# A nanobody on the quinol monooxygenase YgiN, side chain by side chain

## The target and its site

The target is quinol monooxygenase YgiN from Rhodobacterales, a small enzyme that acts on quinols; the chain used here may be one domain of it.

Target sequence: MSAVQLTGRMTAPPERCDEVRAAMDEHIRLTRAEAGCLFFELRETEDGVFEVSELFQSRAAFDAHQTRTRASAWFRITGDLPRDYDVADL

The binder is a nanobody, and residues in both chains are numbered sequentially from the first one shown.

Starting binder sequence: QVQLVESGGGSVQAGGSLRLSCAASGSPLSDYTVGWFRQAPGKEREGVAALDAVMRLKYYANSVKGRFTVSLDNAKNTVYLQMNSLKPEDTALYYCAAREEYTYEPLEEENLDYWGQGTQVTVSA

In silico complex, binder last:
């Protein structure tokens, strides 16, 4: 059973940044509460640039996280924004 | 319900670049996971790169990481595989494949449903 890492960044144009910022805390809280979440960090590192780093205990935990995220308010708000995420087994 | 046609294959010298295209008809790839696979003579078919278009997740085999990039052009309903720094061992018949919705282990060929016919890439020393 291998841990799964996701790293990447999402960008938002200036007119979308406030809604993204307003949605971050709930997404972080919900993700960190998920079974098998070992690490989750989501930060705005520059205006309109949001970096994510996450580590899940197993592929099953990562898949469950993806399923919840796809149905989440976070995804409804951010799903159309440019992003570049890489997934790796550790 | 989706039909996939690969193009962009050809011959190139080592160190060169090629861009493969996987054009889809029948359904928008924005709802799919699309994978690139390759089969070299005498070898089993292996996953190379994949893109979950909904969640924007990208997967790469270790052998191509840093050299290959997968992307989607929604307007053209086409997934691309940009192949840089090509090596003779990249010589293979390249296929695109797809499955609707989230796909576990998208670099495993049994997890994809729709397949193209393949496009040949030949990299000479």
């Amino acid at each position: 059973m291998s841990a799964v890492q996701l790293t990447g960044r999402m960008t938002a144009p200036p007119e979308r940044c406030d809604e993204v910022r307003a949605a971050m805390d709930e997404h972080i809280r919900l993700t960190r509460a998920e079974a098998g979440c070992l690490f989750f960090e989501l930060r705005e590192t520059e205006d309109g640039v949001f970096e994510v780093s996450e580590l899940f205990q197993s592929r099953a935990a990562f898949d469950a996280h993806q399923t919840r995220t796809r149905a989440s308010a976070w995804f409804r708000i951010t799903g159309d924004l440019p992003r570049d995420y890489d997934v790796a087994d550790l | 319900q989706v039909q996939l046609v690969e193009s962009g294959g050809g011959s190139v010298q080592a160190g060169g670049s090629l861009r493969l295209s996987c054009a889809a008809s029948g359904s928008p790839l924005s709802d799919y996971t699309v994978g690139w696979f390759r089969q070299a003579p005498g070898k089993e078919r292996e996953g190379v790169a994949a893109l979950d278009a909904v969640m924007r997740l990208k997967y790469y085999a270790n052998s191509v990481k840093g050299r290959f990039t997968v992307s989607l052009d929604n307007a053209k309903n086409t997934v691309y595989l940009q192949m840089n720094s090509l090596k003779p061992e990249d010589t293979a018949l390249y296929y695109c494949a797809a499955r609707e919705e989230y796909t576990y282990e998208p670099l495993e060929e049994e997890n994809l449903d729709y397949w193209g016919q393949g496009t040949q890439v030949t990299v000479s020393a």

The site combines a helical face, with target residues R59, F62, D63, Q66, T69, R70 and F75, and a strand running through R83, D84, Y85 and V87. It is a mix of greasy patches and charges of both signs. The binder meets it with two loops: CDR2, through residues 54 to 59, lies along the strand and reaches the helices, while CDR3, through Y102, Y104 and E105, covers the helix around D63. The structures and the effects on binding described below are a model's estimates, plausible but never tested at the bench.

## CDR3 at D63, CDR2 along the strand

The first variant carried the edit Y104W in CDR3. It was predicted to bind about as well as the template, which stayed as it was. Y104 rested against the target's D63, and W104 did the same. Both side chains are large aromatics with a polar group, which may be why the swap was neutral.

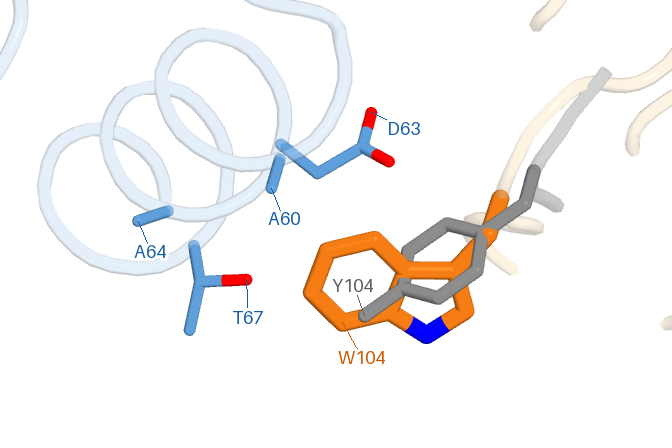
Close-up of Y104W, with the old side chain in gray, the new one in orange and target residues A60, D63, A64 and T67 in blue. The close-ups each come from a single predicted structure, whose polar contacts are dashed; the text goes by what most predictions agree on, which may be fewer bonds.

K58E, in CDR2, came next. This variant was a far poorer predicted binder, and the edit was dropped. K58 formed a salt bridge with the target's D84, while its backbone hydrogen-bonded to the backbone of Y85 and V87. With E58 the model found no placement it could trust. The likely reason is charge: glutamate puts a negative group where the target is already negative.

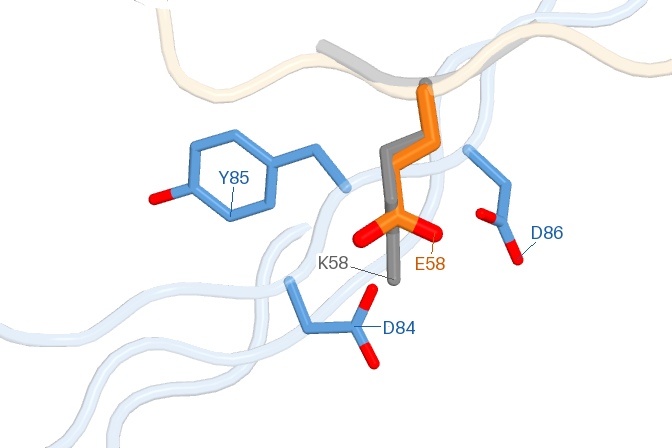
Close-up of K58E, laid onto the earlier design's pose, near target residues D84, Y85 and D86.

The next variant changed the neighboring CDR2 residue, Y59Q. It outperformed the template in silico, so Q59 was carried forward. Y59 had only touched the target's V87. Q59 kept that contact and added hydrogen bonds to the target's R59 and D89, a gain that fits glutamine's polar end.

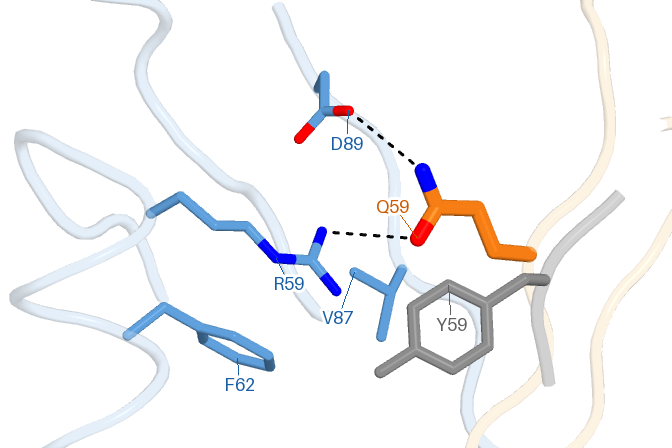
Close-up of Y59Q with target residues R59, F62, V87 and D89.

## D63 again, and the acid facing R70

Y104L returned to CDR3. The modelled interaction became much weaker, and the template kept Y104. In this template Y104 touched both R59 and D63 of the target; L104 kept only D63, and V54 in CDR2 lost its contact with F75. Leucine has no polar group to offer these two charged residues, which probably counts against it.

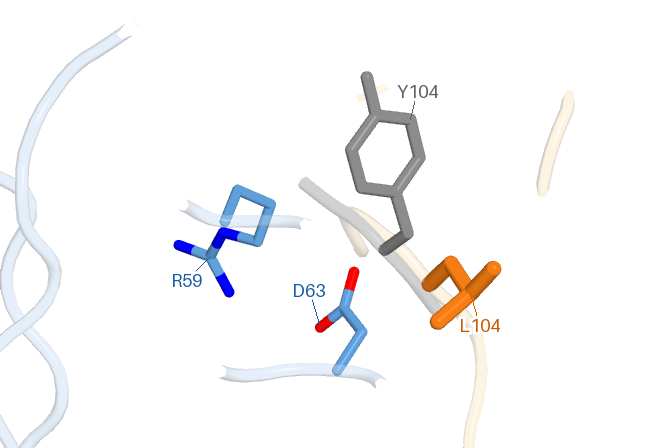
Close-up of Y104L with target residues R59 and D63.

Two edits were then made together, D52E in CDR2 and Y104K in CDR3. Predicted affinity rose, and both entered the template. E52 kept the salt bridge that D52 had made with the target's R70. K104 still sat against D63 but no longer against R59, and M55 gained a contact with R83. Lysine's positive charge should be at ease beside D63, though the pair cannot show which edit helped.

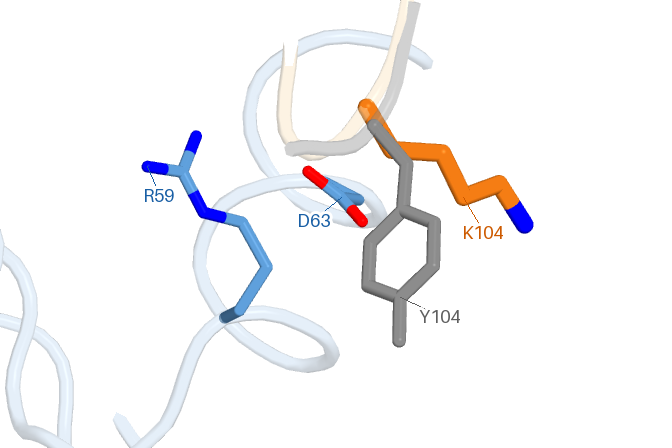
Close-up of Y104K with target residues R59 and D63.

Another pair, E52Q and L57Y, fell within CDR2. It was expected to reduce affinity severely, and neither edit was kept. E52 held the salt bridge to R70, and L57 lay against the target's Y85 and V87; the variant gave no reliable pose for either replacement. Glutamine has no charge with which to pair with R70, and tyrosine is much bulkier than leucine, so either edit could be to blame.

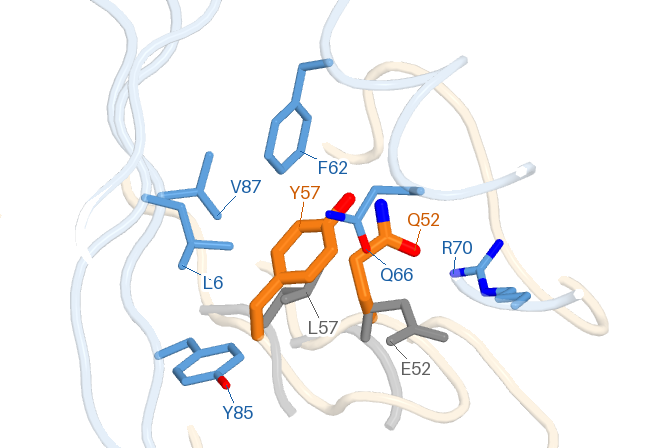
Close-up of E52Q and L57Y with target residues L6, F62, Q66, R70, Y85 and V87.

## The basic residues of CDR2 and their partners

R56S and K58R were tried together in CDR2. Predicted binding was essentially unchanged, and the template stayed put. S56 kept both the contact with the target's R83 and the backbone hydrogen bond to Y85 that R56 had made. R58 reproduced the salt bridge to D84 and the backbone pairing with Y85 and V87. Arginine carries the same charge as lysine, which would explain why that bridge survived.

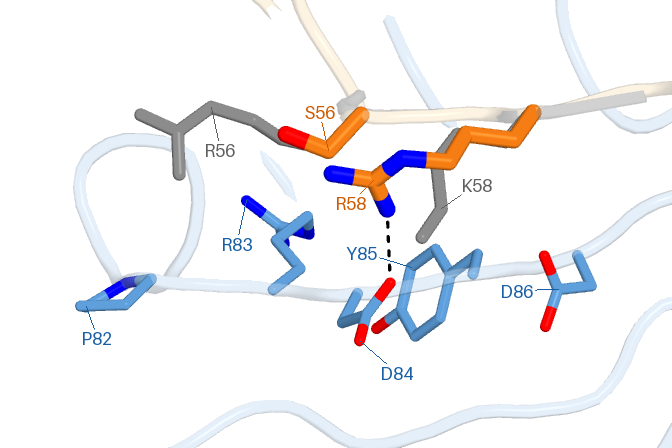
Close-up of R56S and K58R with target residues P82, R83, D84, Y85 and D86.

The following variant combined E52D in CDR2 with Y102I and E105R in CDR3. It was a far poorer predicted binder, and none of the three was adopted. D52 lost its steady hold on R70. Y102 had hydrogen-bonded to D63 and lain against D63, Q66 and R70; I102 touched only R70. R105 still rested on the target's R59, as E105 had, but now with like charges facing each other. L57 picked up F62 and Q66, which did not make up for the rest. The loss cannot be divided among the edits, though isoleucine plainly cannot replace tyrosine's hydrogen bond.

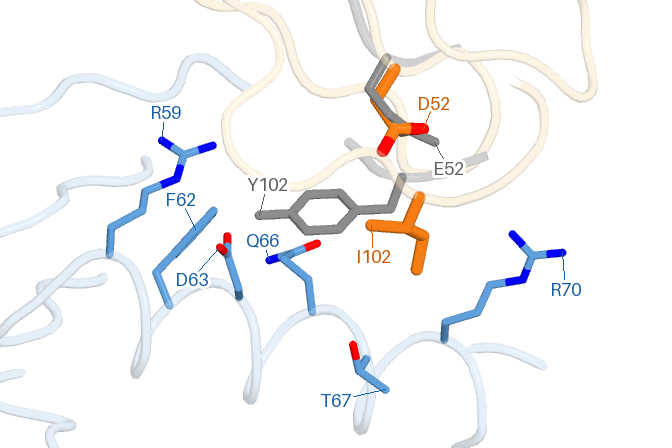
Close-up of E52D and Y102I with target residues R59, F62, D63, Q66, T67 and R70.

K58H and Q59L were the next pair in CDR2. The variant underperformed the template heavily in silico and was set aside. H58 kept the backbone pairing and hydrogen-bonded to D84 and to the backbone of Y85, but the salt bridge was gone. L59 stayed on V87 and lost the hydrogen bonds to R59 and D89. Both edits traded away polar or charged interactions, a plausible shared cause.

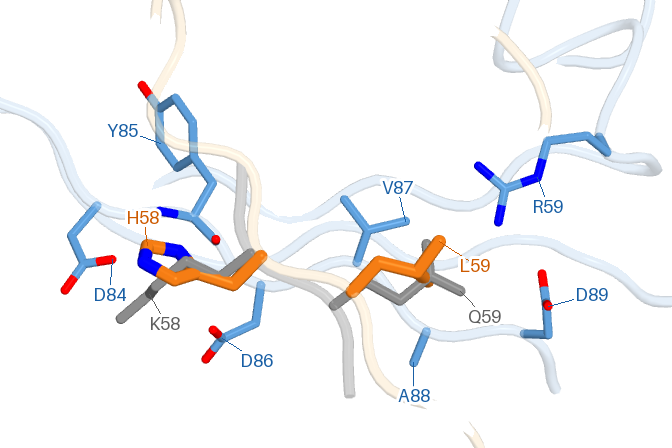
Close-up of K58H and Q59L with target residues R59, D84, Y85, D86, V87, A88 and D89.

## The middle of CDR2

M55I was a single edit. The modelled interaction became far weaker, and M55 stayed. It had touched R70, F75 and R83 of the target, bridging helix and strand, whereas I55 came with no dependable pose. Methionine is long and unbranched; isoleucine is shorter and branched, and probably fills this spot less well.

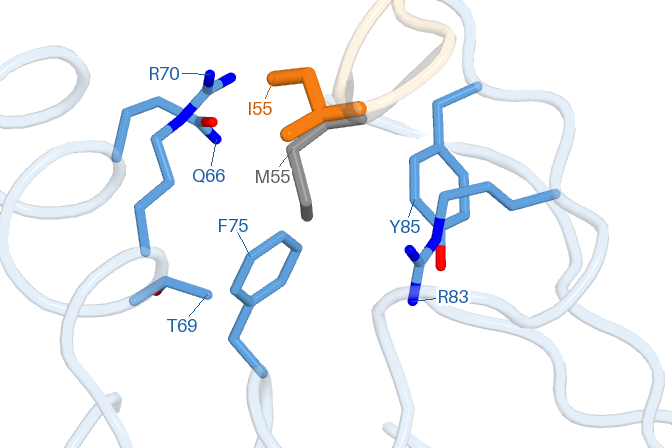
Close-up of M55I, laid onto the earlier design's pose, with target residues Q66, T69, R70, F75, R83 and Y85.

L57P and Q59N were made together. This variant, too, was predicted to bind far less well, and the template was retained. L57 had covered Y85 and V87, and Q59 had bonded to R59 and D89; the model placed neither new residue with confidence. Proline restricts the backbone, a likely problem in a stretch that pairs with a strand, but asparagine's share is unknown.

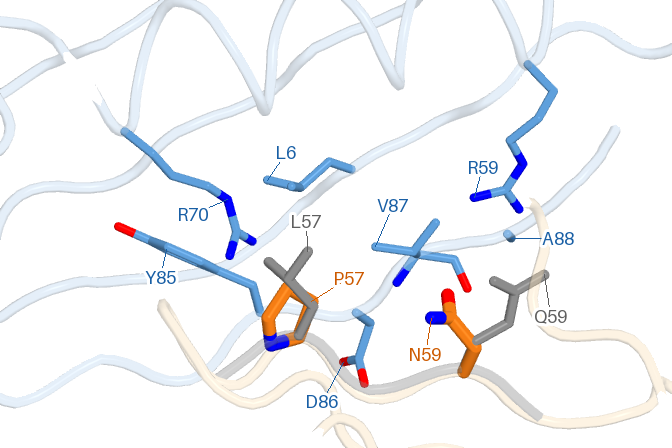
Close-up of L57P and Q59N, laid onto the earlier design's pose, with target residues L6, R59, R70, Y85, D86, V87 and A88.

Three tyrosines went in at once: R56Y and Q59Y in CDR2, K104Y in CDR3. The variant was a better predicted binder, and all three became part of the template. Y56 kept the contact with R83 and the backbone bond to Y85. Y59 gave up glutamine's hydrogen bonds but still covered V87, Y104 again sat on D63, and K58 now also lay against Y85. Replacing R56 removed a positive charge from beside R83 and put an aromatic ring there, which may have helped, but the three edits were not separated.

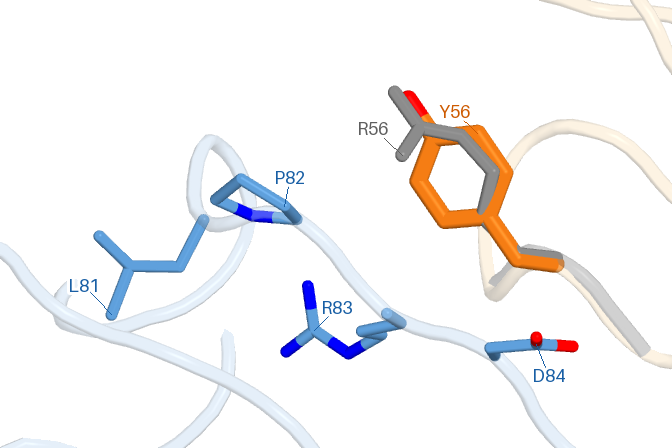
Close-up of R56Y with target residues L81, P82, R83 and D84.

Y59T then changed one of those positions alone. Predicted affinity fell, and Y59 was kept. Tyrosine had covered V87, while threonine only grazed it. Threonine's small size is the simplest explanation.

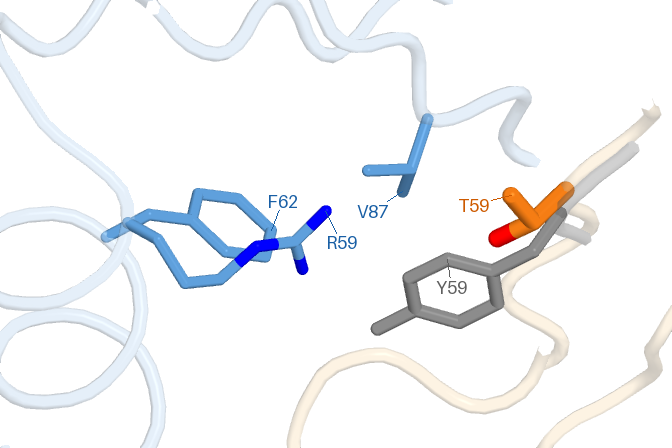
Close-up of Y59T with target residues R59, F62 and V87.

## Both loops against helix and strand

M55E, K58Y and Y104K were combined across the two loops. The variant was expected to reduce affinity drastically, and the template did not change. It had M55 on R70, F75 and R83, K58 in salt bridges with D84 and D86, and Y104 on D63; no replacement had a trustworthy position. Losing the positive charge at 58 beside two aspartates is a likely contributor, among three edits that cannot be told apart.

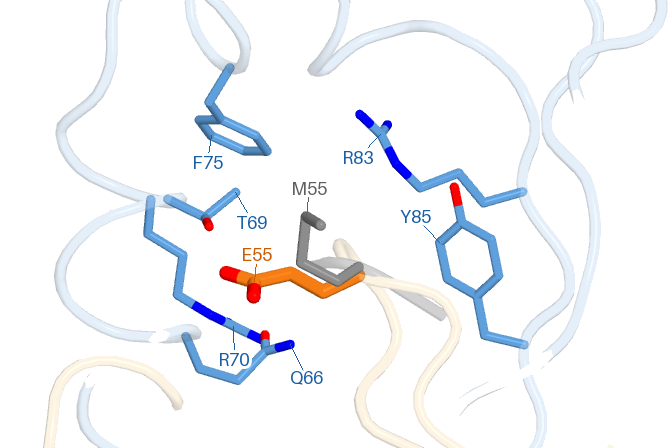
Close-up of M55E, laid onto the earlier design's pose, with target residues Q66, T69, R70, F75, R83 and Y85.

M55V, Y56Q and L57S altered three consecutive CDR2 residues. Predicted binding dropped steeply, and all three edits were discarded. The originals had covered R70, F75 and R83 (M55), R83 (Y56), and Y85 and V87 (L57), and the model could not settle any of their successors. All three new side chains are smaller, so lost contact surface is the probable theme.

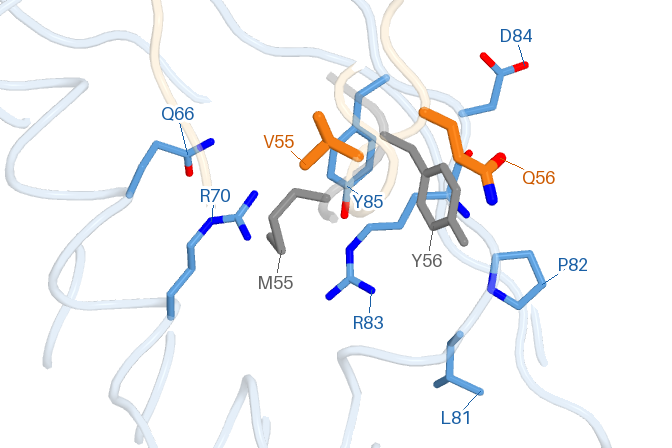
Close-up of M55V and Y56Q with target residues Q66, R70, L81, P82, R83, D84 and Y85.

Y102G and Y104F paired two CDR3 edits. The variant was a poorer predicted binder, and the tyrosines remained. Y102 had hydrogen-bonded to D63 and covered Q66 and R70, but G102 made no lasting contact. F104 brushed only lightly against R59 and D63. L57 gained F62. Glycine has no side chain to replace what Y102 did, though F104 may have added to the loss.

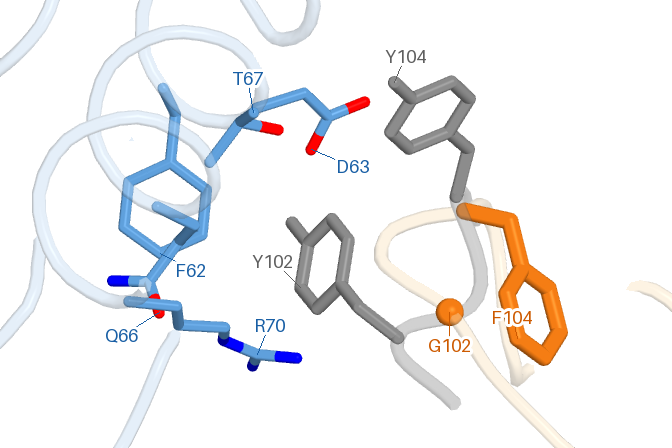
Close-up of Y102G and Y104F with target residues F62, D63, Q66, T67 and R70.

Y56H and K58R returned to CDR2. In silico the pair underperformed the template and was not carried forward. H56 kept the contact with R83 and the backbone bond to Y85. R58 held its salt bridge to D86 and its backbone pairing, but lost the bridge to D84 and the contact with Y85. Those losses fit the weaker prediction, though the smaller ring at 56 may matter too.

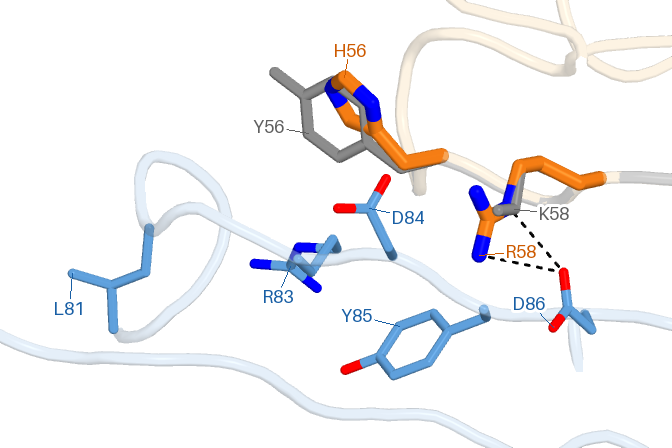
Close-up of Y56H and K58R with target residues L81, R83, D84, Y85 and D86.

The best design overall is therefore the template that gained the three tyrosines, predicted to bind far better than the start. It differs from the start only by D52E and R56Y, since positions 59 and 104 ended as they began. The large computed gain belongs to those two edits jointly.

Final binder sequence: QVQLVESGGGSVQAGGSLRLSCAASGSPLSDYTVGWFRQAPGKEREGVAALEAVMYLKYYANSVKGRFTVSLDNAKNTVYLQMNSLKPEDTALYYCAAREEYTYEPLEEENLDYWGQGTQVTVSA

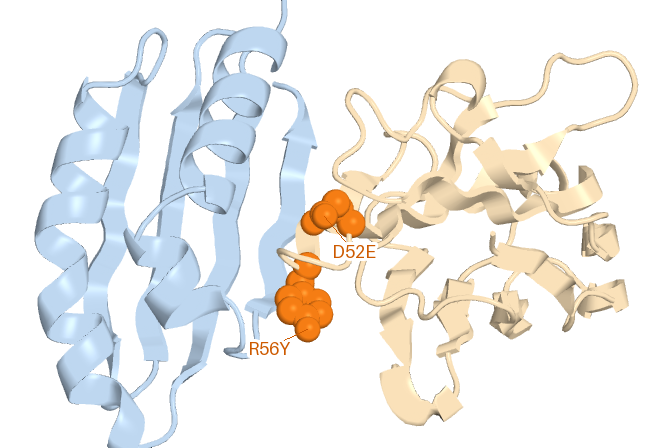
The whole final complex, with the target in pale blue, the binder in pale orange and the side chains that differ from the start as orange spheres.

## What this target wants from a binder

The predictions favor a CDR2 that pairs with the target's strand and reaches across to its helices. Position 58 needs a positive side chain facing D84 and D86. Lysine served best; arginine was neutral in one pair and part of a weaker one in another, and glutamate alone was very costly. Position 55 favors methionine, since isoleucine alone was enough to lose the pose. Leucine at 57 suits Y85 and V87; tyrosine, proline and serine all appeared in failing variants, but always with other edits.

At position 52, an acid should face the target's R70, with glutamate the favored choice, though its effect was never isolated. Tyrosine at 56 looks good against R83, with the same reservation. Position 59 accepts either a broad tyrosine over V87 or a glutamine that hydrogen-bonds to R59 and D89; threonine is too small.

In CDR3, Y102 appears valuable for its hydrogen bond to D63 and its broad contact, although both replacements came with other edits. Position 104 favors a large side chain with a polar or charged end: tyrosine and tryptophan were equivalent, lysine was accepted in one improved pair, and leucine was a clear loss. E105 beside R59 is best left acidic, on thinner evidence. Above all, the predictions advise against negative charge near D84 and D86, and against trimming the side chains that cover the helix and strand.